# Minibinder variants against a bacterial translational machinery protein

Target, a bacterial translational machinery protein or one domain of it: MNNYVVWLDSKDAHIFSLKTTGIEKTHLKKSESDHHRTPKSDMHKDKNAEPYYHHLAERLKDADQVLLMGPGLAKTHFKDYLDSHEANTLAKKIIGIETVEKMTENQIMASARKFFKHYDLFNSPI

Starting minibinder, 89 residues: SRRQRRLRARLRRVIEGIEMVAREFPRHRPRFAALAAEARALLARRSDISKEEVLGIYDAYDALLIREGLDDIYPLEPLRRLRAQLAAV

The two are predicted to dock like this:
């Protein structure tokens, strides 16, 4: 069971793989912050973010369950990206999207561990 | 009966969830332990238990998670999905 938690905002994604033998951490920066468009482009979605979301999706390709976390809309935009490009694969692996404010890595991991444990309890066959 | 076995299995599942929260959060333990004790008393009853009684435990757990501010750690959707499955039978 390859469980991932991703904390992301518009600039950075922190990927935590909760594999059976331990925790692997990866940091992904958005490749470019500049856009060819004015700030008005941000009202309709960040089109420059598709390479960022694509790269993030590639890092999650072996996931069985994914929890998305973050303070803003990036996690929702990433889910929208997956629904458009990975609808039959990774999009189906997103089991939670949680709005959270500032968290340390330890807080992220503690929250994710409890989430997955409880989620699995209620998704096991009776 | 088959129905009683299924009801009791669903009741055991939610008891396991409630007790998990009680173990993980000492500050919240009295309230979750009290609900778990209520649910275990229902499970221990020798006569038949009703679907409505089991749904009541699911609803109480749902409400308690919200009231205690723990629904950001324990998402409600899987719990509500099992509740809906039970209610549909």
């Amino acid at each position: 069971m390859n469980n991932y938690v991703v904390w992301l905002d518009s600039k950075d994604a922190h990927i935590f793989s909760l594999k059976t033998t331990g925790i692997e951490k990866t940091h992904l920066k958005k490749s470019e912050s500049d856009h060819h468009r004015t700030p008005k482009s941000d009202m309709h979605k960040d089109k420059n973010a598709e390479p960022y979301y694509h790269h993030l999706a590639e890092r999650l390709k072996d996931a069985d369950q994914v929890l998305l976390m973050g303070p803003g809309l990036a996690k929702t935009h990433f889910k929208d990206y997956l629904d458009s490009h990975e609808a039959n694969t990774l999009a189906k692996k997103i089991i939670g999207i949680e709005t959270v404010e500032k968290m340390t890595e330890n807080q992220i991991m503690a929250s994710a561990r409890k989430f997955f444990k409880h989620y699995d309890l209620f998704n096991s066959p009776i | 009966s088959r129905r009683q076995r299924r009801l009791r299995a669903r009741l055991r599942r939610v008891i396991e969830g409630i007790e998990m929260v009680a173990r993980e959060f000492p500050r919240h333990r009295p309230r979750f332990a009290a609900l778990a004790a209520e649910a275990r008393a229902l499970l221990a009853r020798r006569s038949d238990i009703s679907k409505e009684e089991v749904l009541g435990i699911y609803d109480a757990y749902d409400a308690l998670l919200i009231r205690e501010g723990l629904d950001d750690i324990y998402p409600l959707e899987p719990l509500r999905r099992l509740r809906a499955q039970l209610a549909a039978v």

The site lay mostly at the target's C-terminal end: a helical stretch from S111 to N123, rich in lysines and aromatic residues, and the tail S124, P125 and I126. A nearby strand contributed E98.

None of these binders was made or assayed, and all structures and binding effects are predictions. The starting design could not be placed reliably on the target. Each round edited the best design so far and was compared with it, and only edits from improving rounds were carried forward.

## Round 1: L82->M

The edit L82->M, in binder helix 4, was predicted to boost binding and was kept. The binder now took a defined position, with M82 against target F122 and I126. Flexible methionine may fit between these hydrophobic groups better than branched leucine, although there was no reliable leucine pose for comparison.

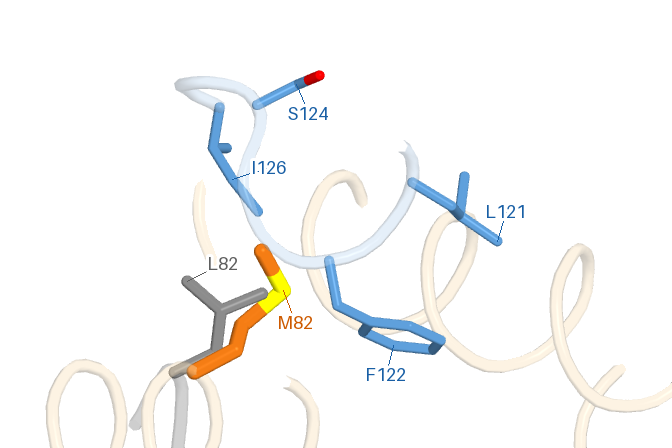
L82->M with target L121, F122, S124 and I126, showing the old side chain in gray, the new one in orange and target residues in blue. Each close-up shows one of several predicted models, with close polar atoms joined by dashes; a bond that most other predictions lack is treated as absent in the text.

## Round 2: L79->F and R81->N

Predicted binding was unchanged by L79->F and R81->N, both in helix 4. Phenylalanine lay against target F122 as leucine had, while the shorter asparagine lost the hydrogen bond from R81 to target N123. Elsewhere, binder P75 met target Y119 and binder V14 left target F122. The hydrogen bond was apparently dispensable, or its loss was offset.

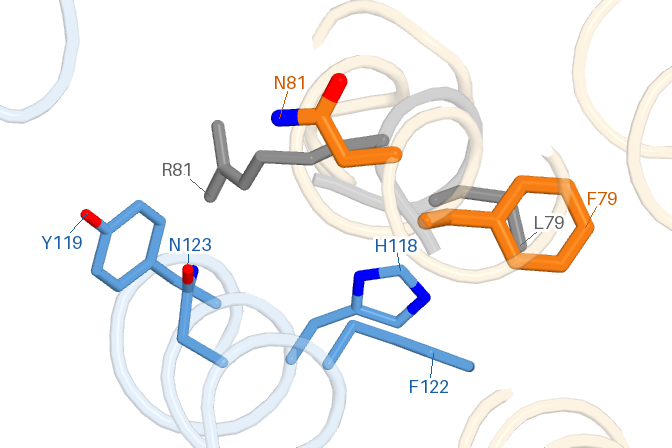
L79->F and R81->N beside target H118, Y119, F122 and N123.

## Round 3: D71->A

The loop edit D71->A left predicted affinity about the same. Neither residue made lasting contact with the target, which probably explains why removing the charge mattered little.

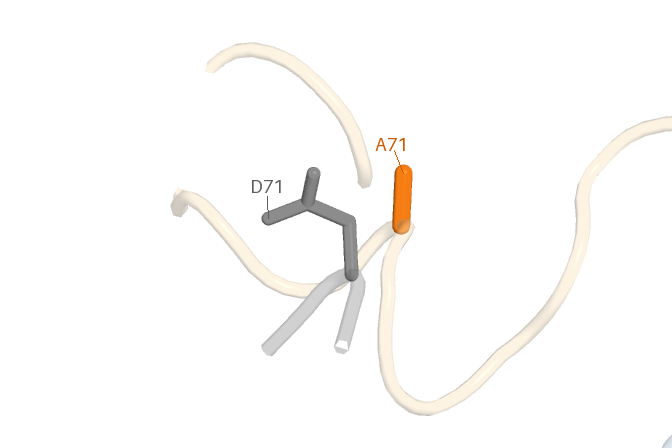
D71->A, with no target residue near enough to draw.

## Round 4: Y61->L and P78->R

Together, Y61->L in helix 3 and P78->R in helix 4 were predicted to diminish binding sharply. Y61 had hydrogen-bonded to target H118 and rested against H118 and F122, while P78 had touched target Y119. The variant had no dependable pose. Leucine lacks tyrosine's ring and hydroxyl, and arginine adds bulk and charge, so either edit could have been responsible.

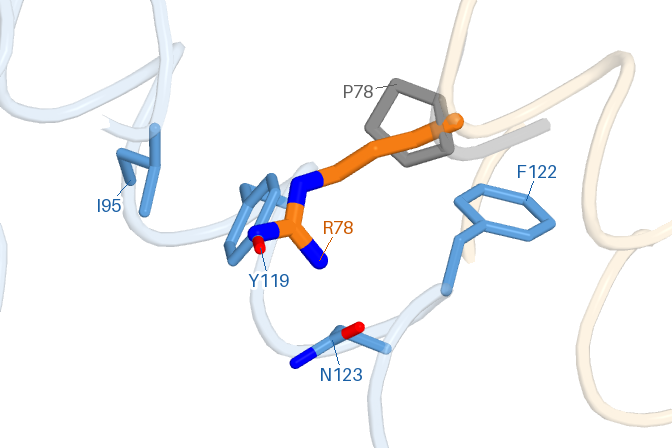
P78->R overlaid on the earlier design's pose, with target I95, Y119, F122 and N123.

## Round 5: R10->Y and D72->G

The modelled interface improved with R10->Y in helix 1 and D72->G in a loop, and both were carried forward. Y10 packed against target I126, as arginine had. D72 had only grazed target E98, and glycine grazed both E98 and F115. A ring may suit the hydrophobic I126, while glycine may relax the loop or relieve repulsion from E98. Neither edit was tried alone.

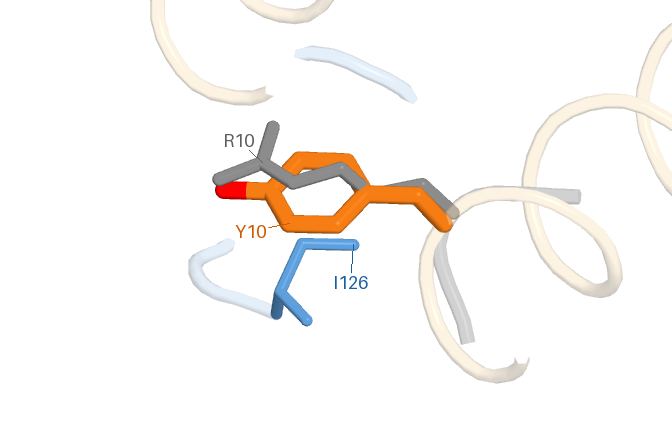
R10->Y next to target I126.

## Round 6: A9->D and E16->F

The helix 1 edits A9->D and E16->F made no appreciable difference to predicted binding. Position 9 still only brushed target I126, and F16 leaned on target L121 as glutamate had. The more hydrophobic side chain found no additional partner.

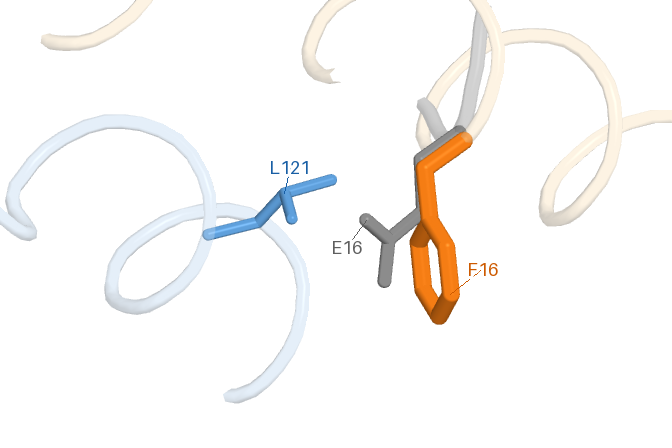
E16->F beside target L121.

## Round 7: Y61->I

Predicted affinity decreased steeply with Y61->I in helix 3. Tyrosine had supplied a hydrogen bond to target H118 and packing against F122, and without it the binder could not be positioned with confidence. This single edit suggests that a shorter aliphatic side chain cannot replace the ring and hydroxyl, and that losing Y61 could have sufficed to explain round 4.

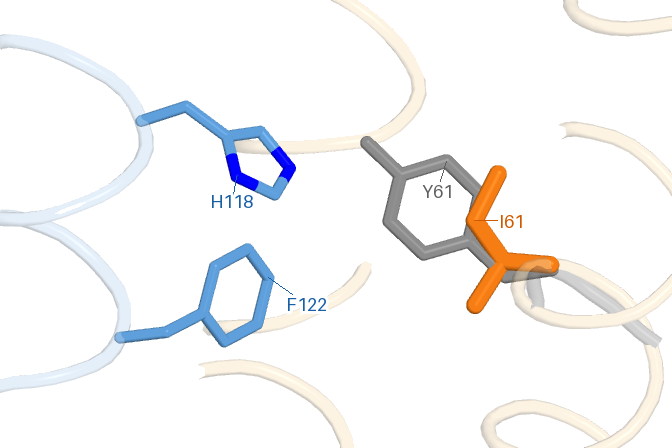
Y61->I overlaid on the earlier design's pose, with target H118 and F122.

## Round 8: A9->Q

With A9->Q in helix 1, predicted binding stayed level. Glutamine reached far enough to pack against target I126, which alanine had only skimmed, but extra contact at this edge seemed to be worth little.

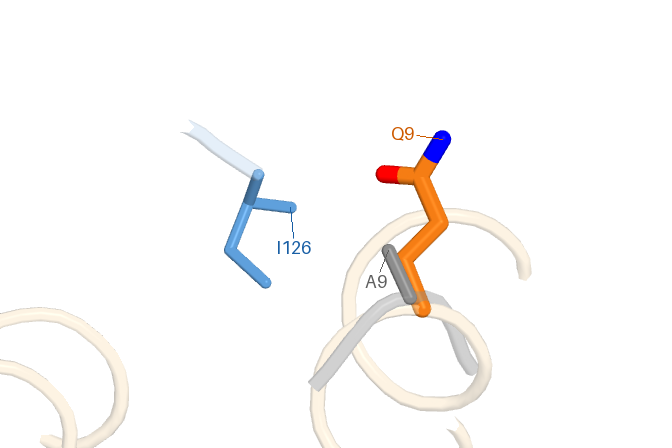
A9->Q near target I126.

## Round 9: E24->D and F25->E

Predicted affinity increased with E24->D at the end of helix 1 and F25->E in the following loop, and both were retained. Both old residues had packed against target K114. The shorter D24 scarcely reached it, but E25 formed a salt bridge with it. Binder I73 also gained a backbone-to-backbone hydrogen bond with target F115. Pairing the lysine's charge is a plausible reason for the gain, though the edits were not separated.

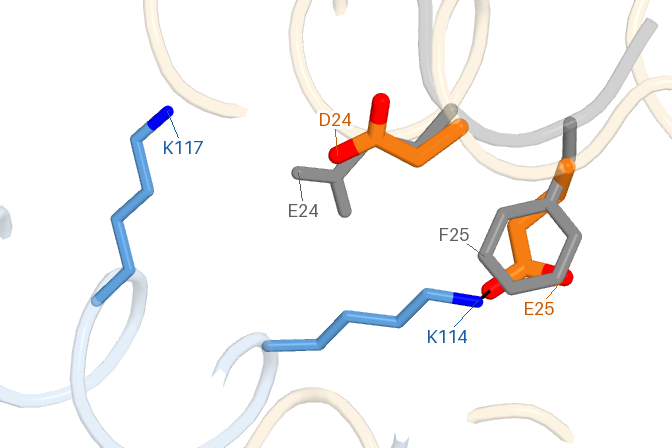
E24->D and F25->E with target K114 and K117.

## Round 10: P75->D

Predicted binding was essentially unchanged after the loop edit P75->D. Proline had contacted target F115, H118 and Y119, whereas aspartate kept only F115 and sat near the like charge of target E98. The I73 backbone hydrogen bond also disappeared. A new salt bridge from binder D24 to target K117 may have compensated.

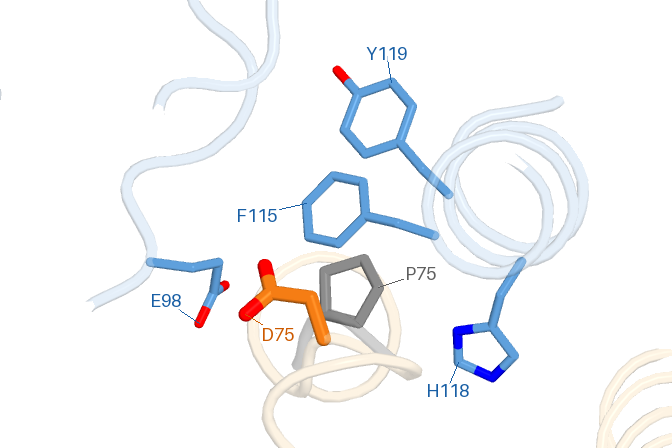
P75->D among target E98, F115, H118 and Y119.

## Round 11: R13->L and P78->M

The modelled interface deteriorated with R13->L in helix 1 and P78->M in helix 4. Leucine preserved arginine's packing against target L121, F122 and I126, but could not make its hydrogen bonds to the backbone of L121, S124 and P125. M78 kept proline's contacts with target Y119 and F122 and added N123.

Among other shifts, binder D24 paired with target K117 and the I73 backbone bond was lost. Losing arginine's hold on the target's tail is the likeliest cause, but the methionine may have contributed.

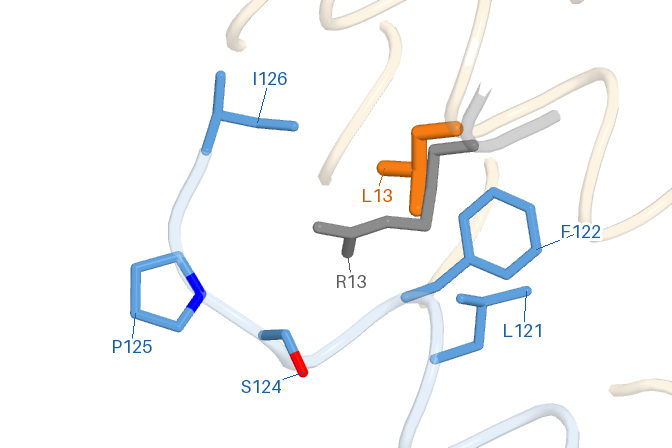
R13->L with target L121, F122, S124, P125 and I126.

## Round 12: I73->H

The loop edit I73->H reduced predicted binding. Histidine hydrogen-bonded to target E98 but gave up isoleucine's packing against K114 and its backbone bond to F115. Binder Y74 also came away from target K114, and binder P75 from target H118. Since round 10 had tolerated losing the backbone bond, the loop's poorer packing around K114 may have mattered more.

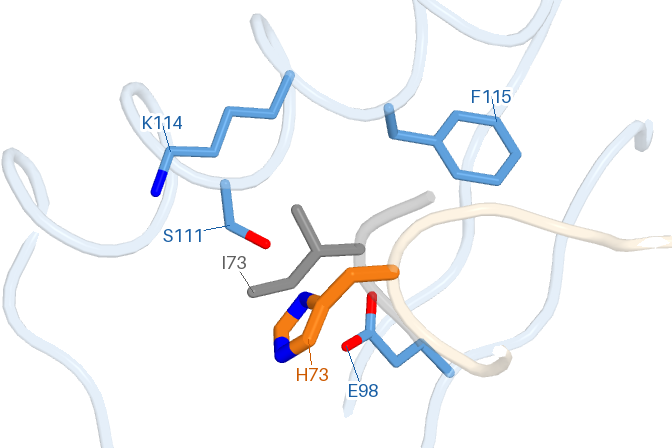
I73->H beside target E98, S111, K114 and F115.

## Round 13: A9->S

A9->S in helix 1 had no clear effect on predicted affinity. Serine, like alanine, made only glancing contact with target I126, consistent with a tolerant position on the rim of the interface.

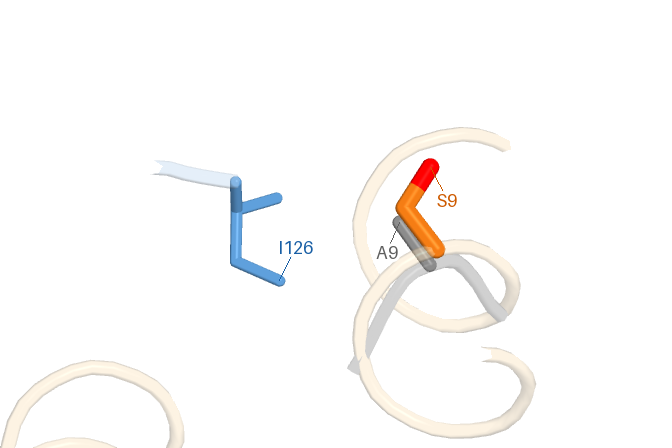
A9->S near target I126.

## Round 14: Y10->F and V14->T

Predicted binding held steady with Y10->F and V14->T in helix 1. F10 still lay against target I126, and T14 against target F122. Both edits roughly preserve side-chain shape, which may count for more here than the presence of a hydroxyl.

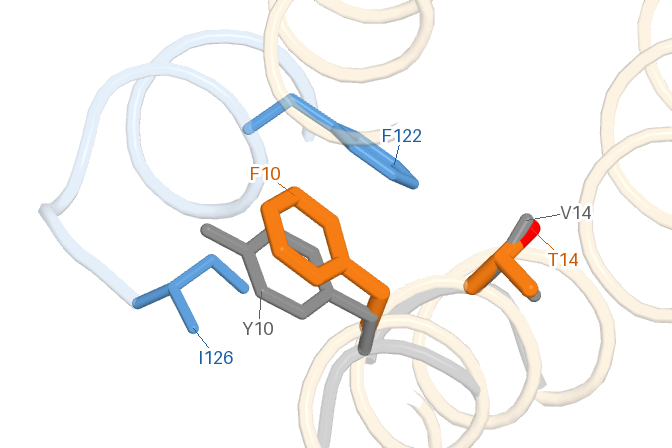
Y10->F and V14->T with target F122 and I126.

## Round 15: P75->S and P78->G

Combining P75->S in the loop with P78->G in helix 4 left predicted affinity about where it was. S75 kept target F115 but lost H118 and Y119, while G78 lost Y119 and hardly reached F122. The I73 backbone bond and some packing by binder V14 and Y61 also went. The contacts do not explain why these losses cost so little.

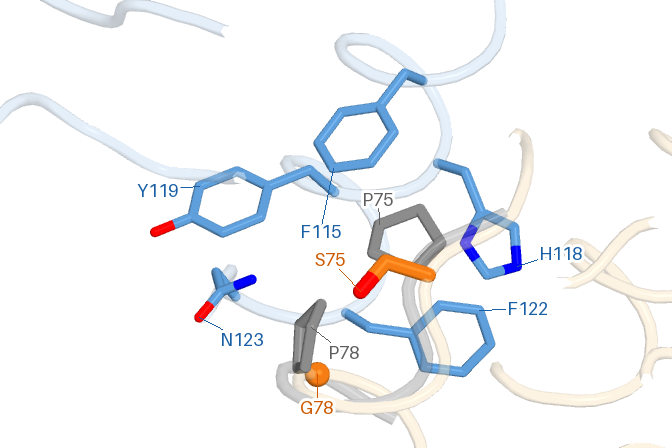
P75->S and P78->G alongside target F115, H118, Y119, F122 and N123.

## Round 16: R13->M and E25->W

R13->M in helix 1 and E25->W in the following loop greatly reduced predicted binding. Methionine, like leucine earlier, kept the packing against target L121, F122 and I126 without the hydrogen bonds to the target backbone. Tryptophan rested against target K114 but could not form a salt bridge. Binder I73 also lost its contacts with target K114 and F115, and binder V14 left target F122. Removing two polar anchors at once probably explains the size of the drop, though each edit's share is unknown.

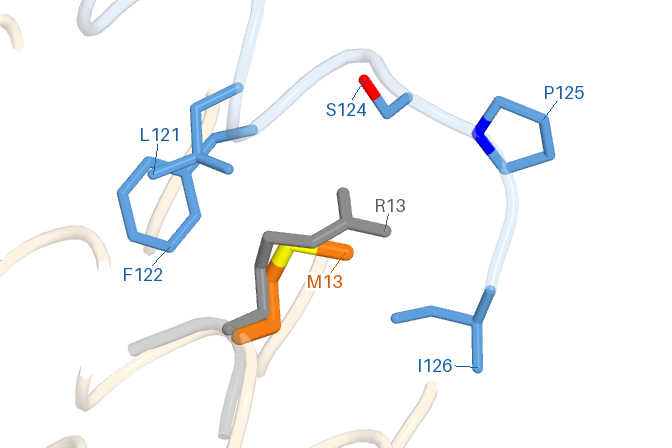
R13->M with target L121, F122, S124, P125 and I126.

## Round 17: Y10->F

On its own, Y10->F in helix 1 left predicted binding unchanged. Either ring packed against target I126, so the tyrosine hydroxyl appeared unnecessary, in agreement with round 14.

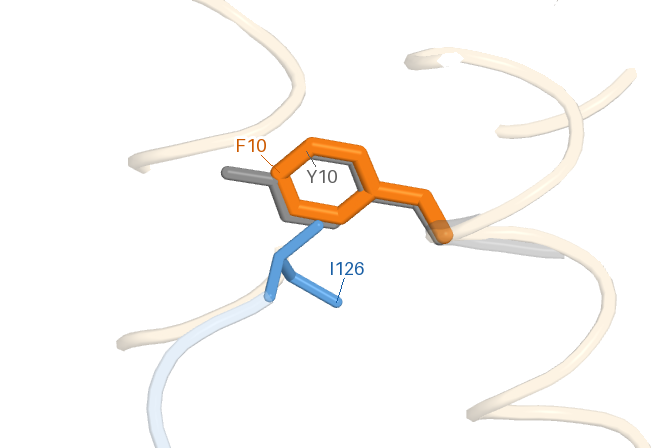
Y10->F next to target I126.

## The best design overall

The design from round 9 ranked best, carrying R10->Y, E24->D, F25->E, D72->G and L82->M. Its predicted binding was far better than that of the start, and its interface was modelled with confidence.

Final sequence: SRRQRRLRAYLRRVIEGIEMVARDEPRHRPRFAALAAEARALLARRSDISKEEVLGIYDAYDALLIREGLDGIYPLEPLRRMRAQLAAV

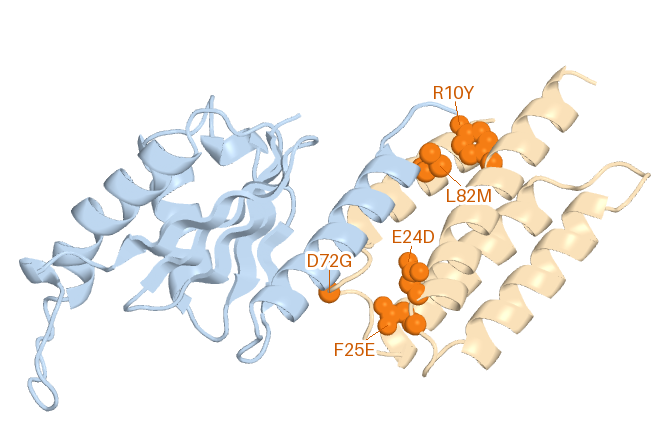
The whole final complex, with the target in pale blue, the binder in pale orange and side chains that differ from the start as orange spheres.

## What this target wants from a binder

The predictions favor hydrophobic cover over target F122 and I126, supported by well-placed polar contacts. Single edits give the clearest support to binder M82 against F122 and I126, Y61 with its ring and hydrogen bond at target H118, and I73 against target K114. Paired edits suggest arginine at binder position 13, to hold the backbone of the target's tail, and glutamate at 25, to pair with K114. Tyrosine and phenylalanine served equally at position 10, although the benefit of a ring there was never separated from that of G72.

The predictions argue against short aliphatic residues at 61 and histidine at 73 and, less directly, against hydrophobic replacements for R13 or E25, even when these preserve packing. Binder positions 9, 14, 16, 71, 75, 79 and 81 tolerated the edits tried but offered no predicted gain.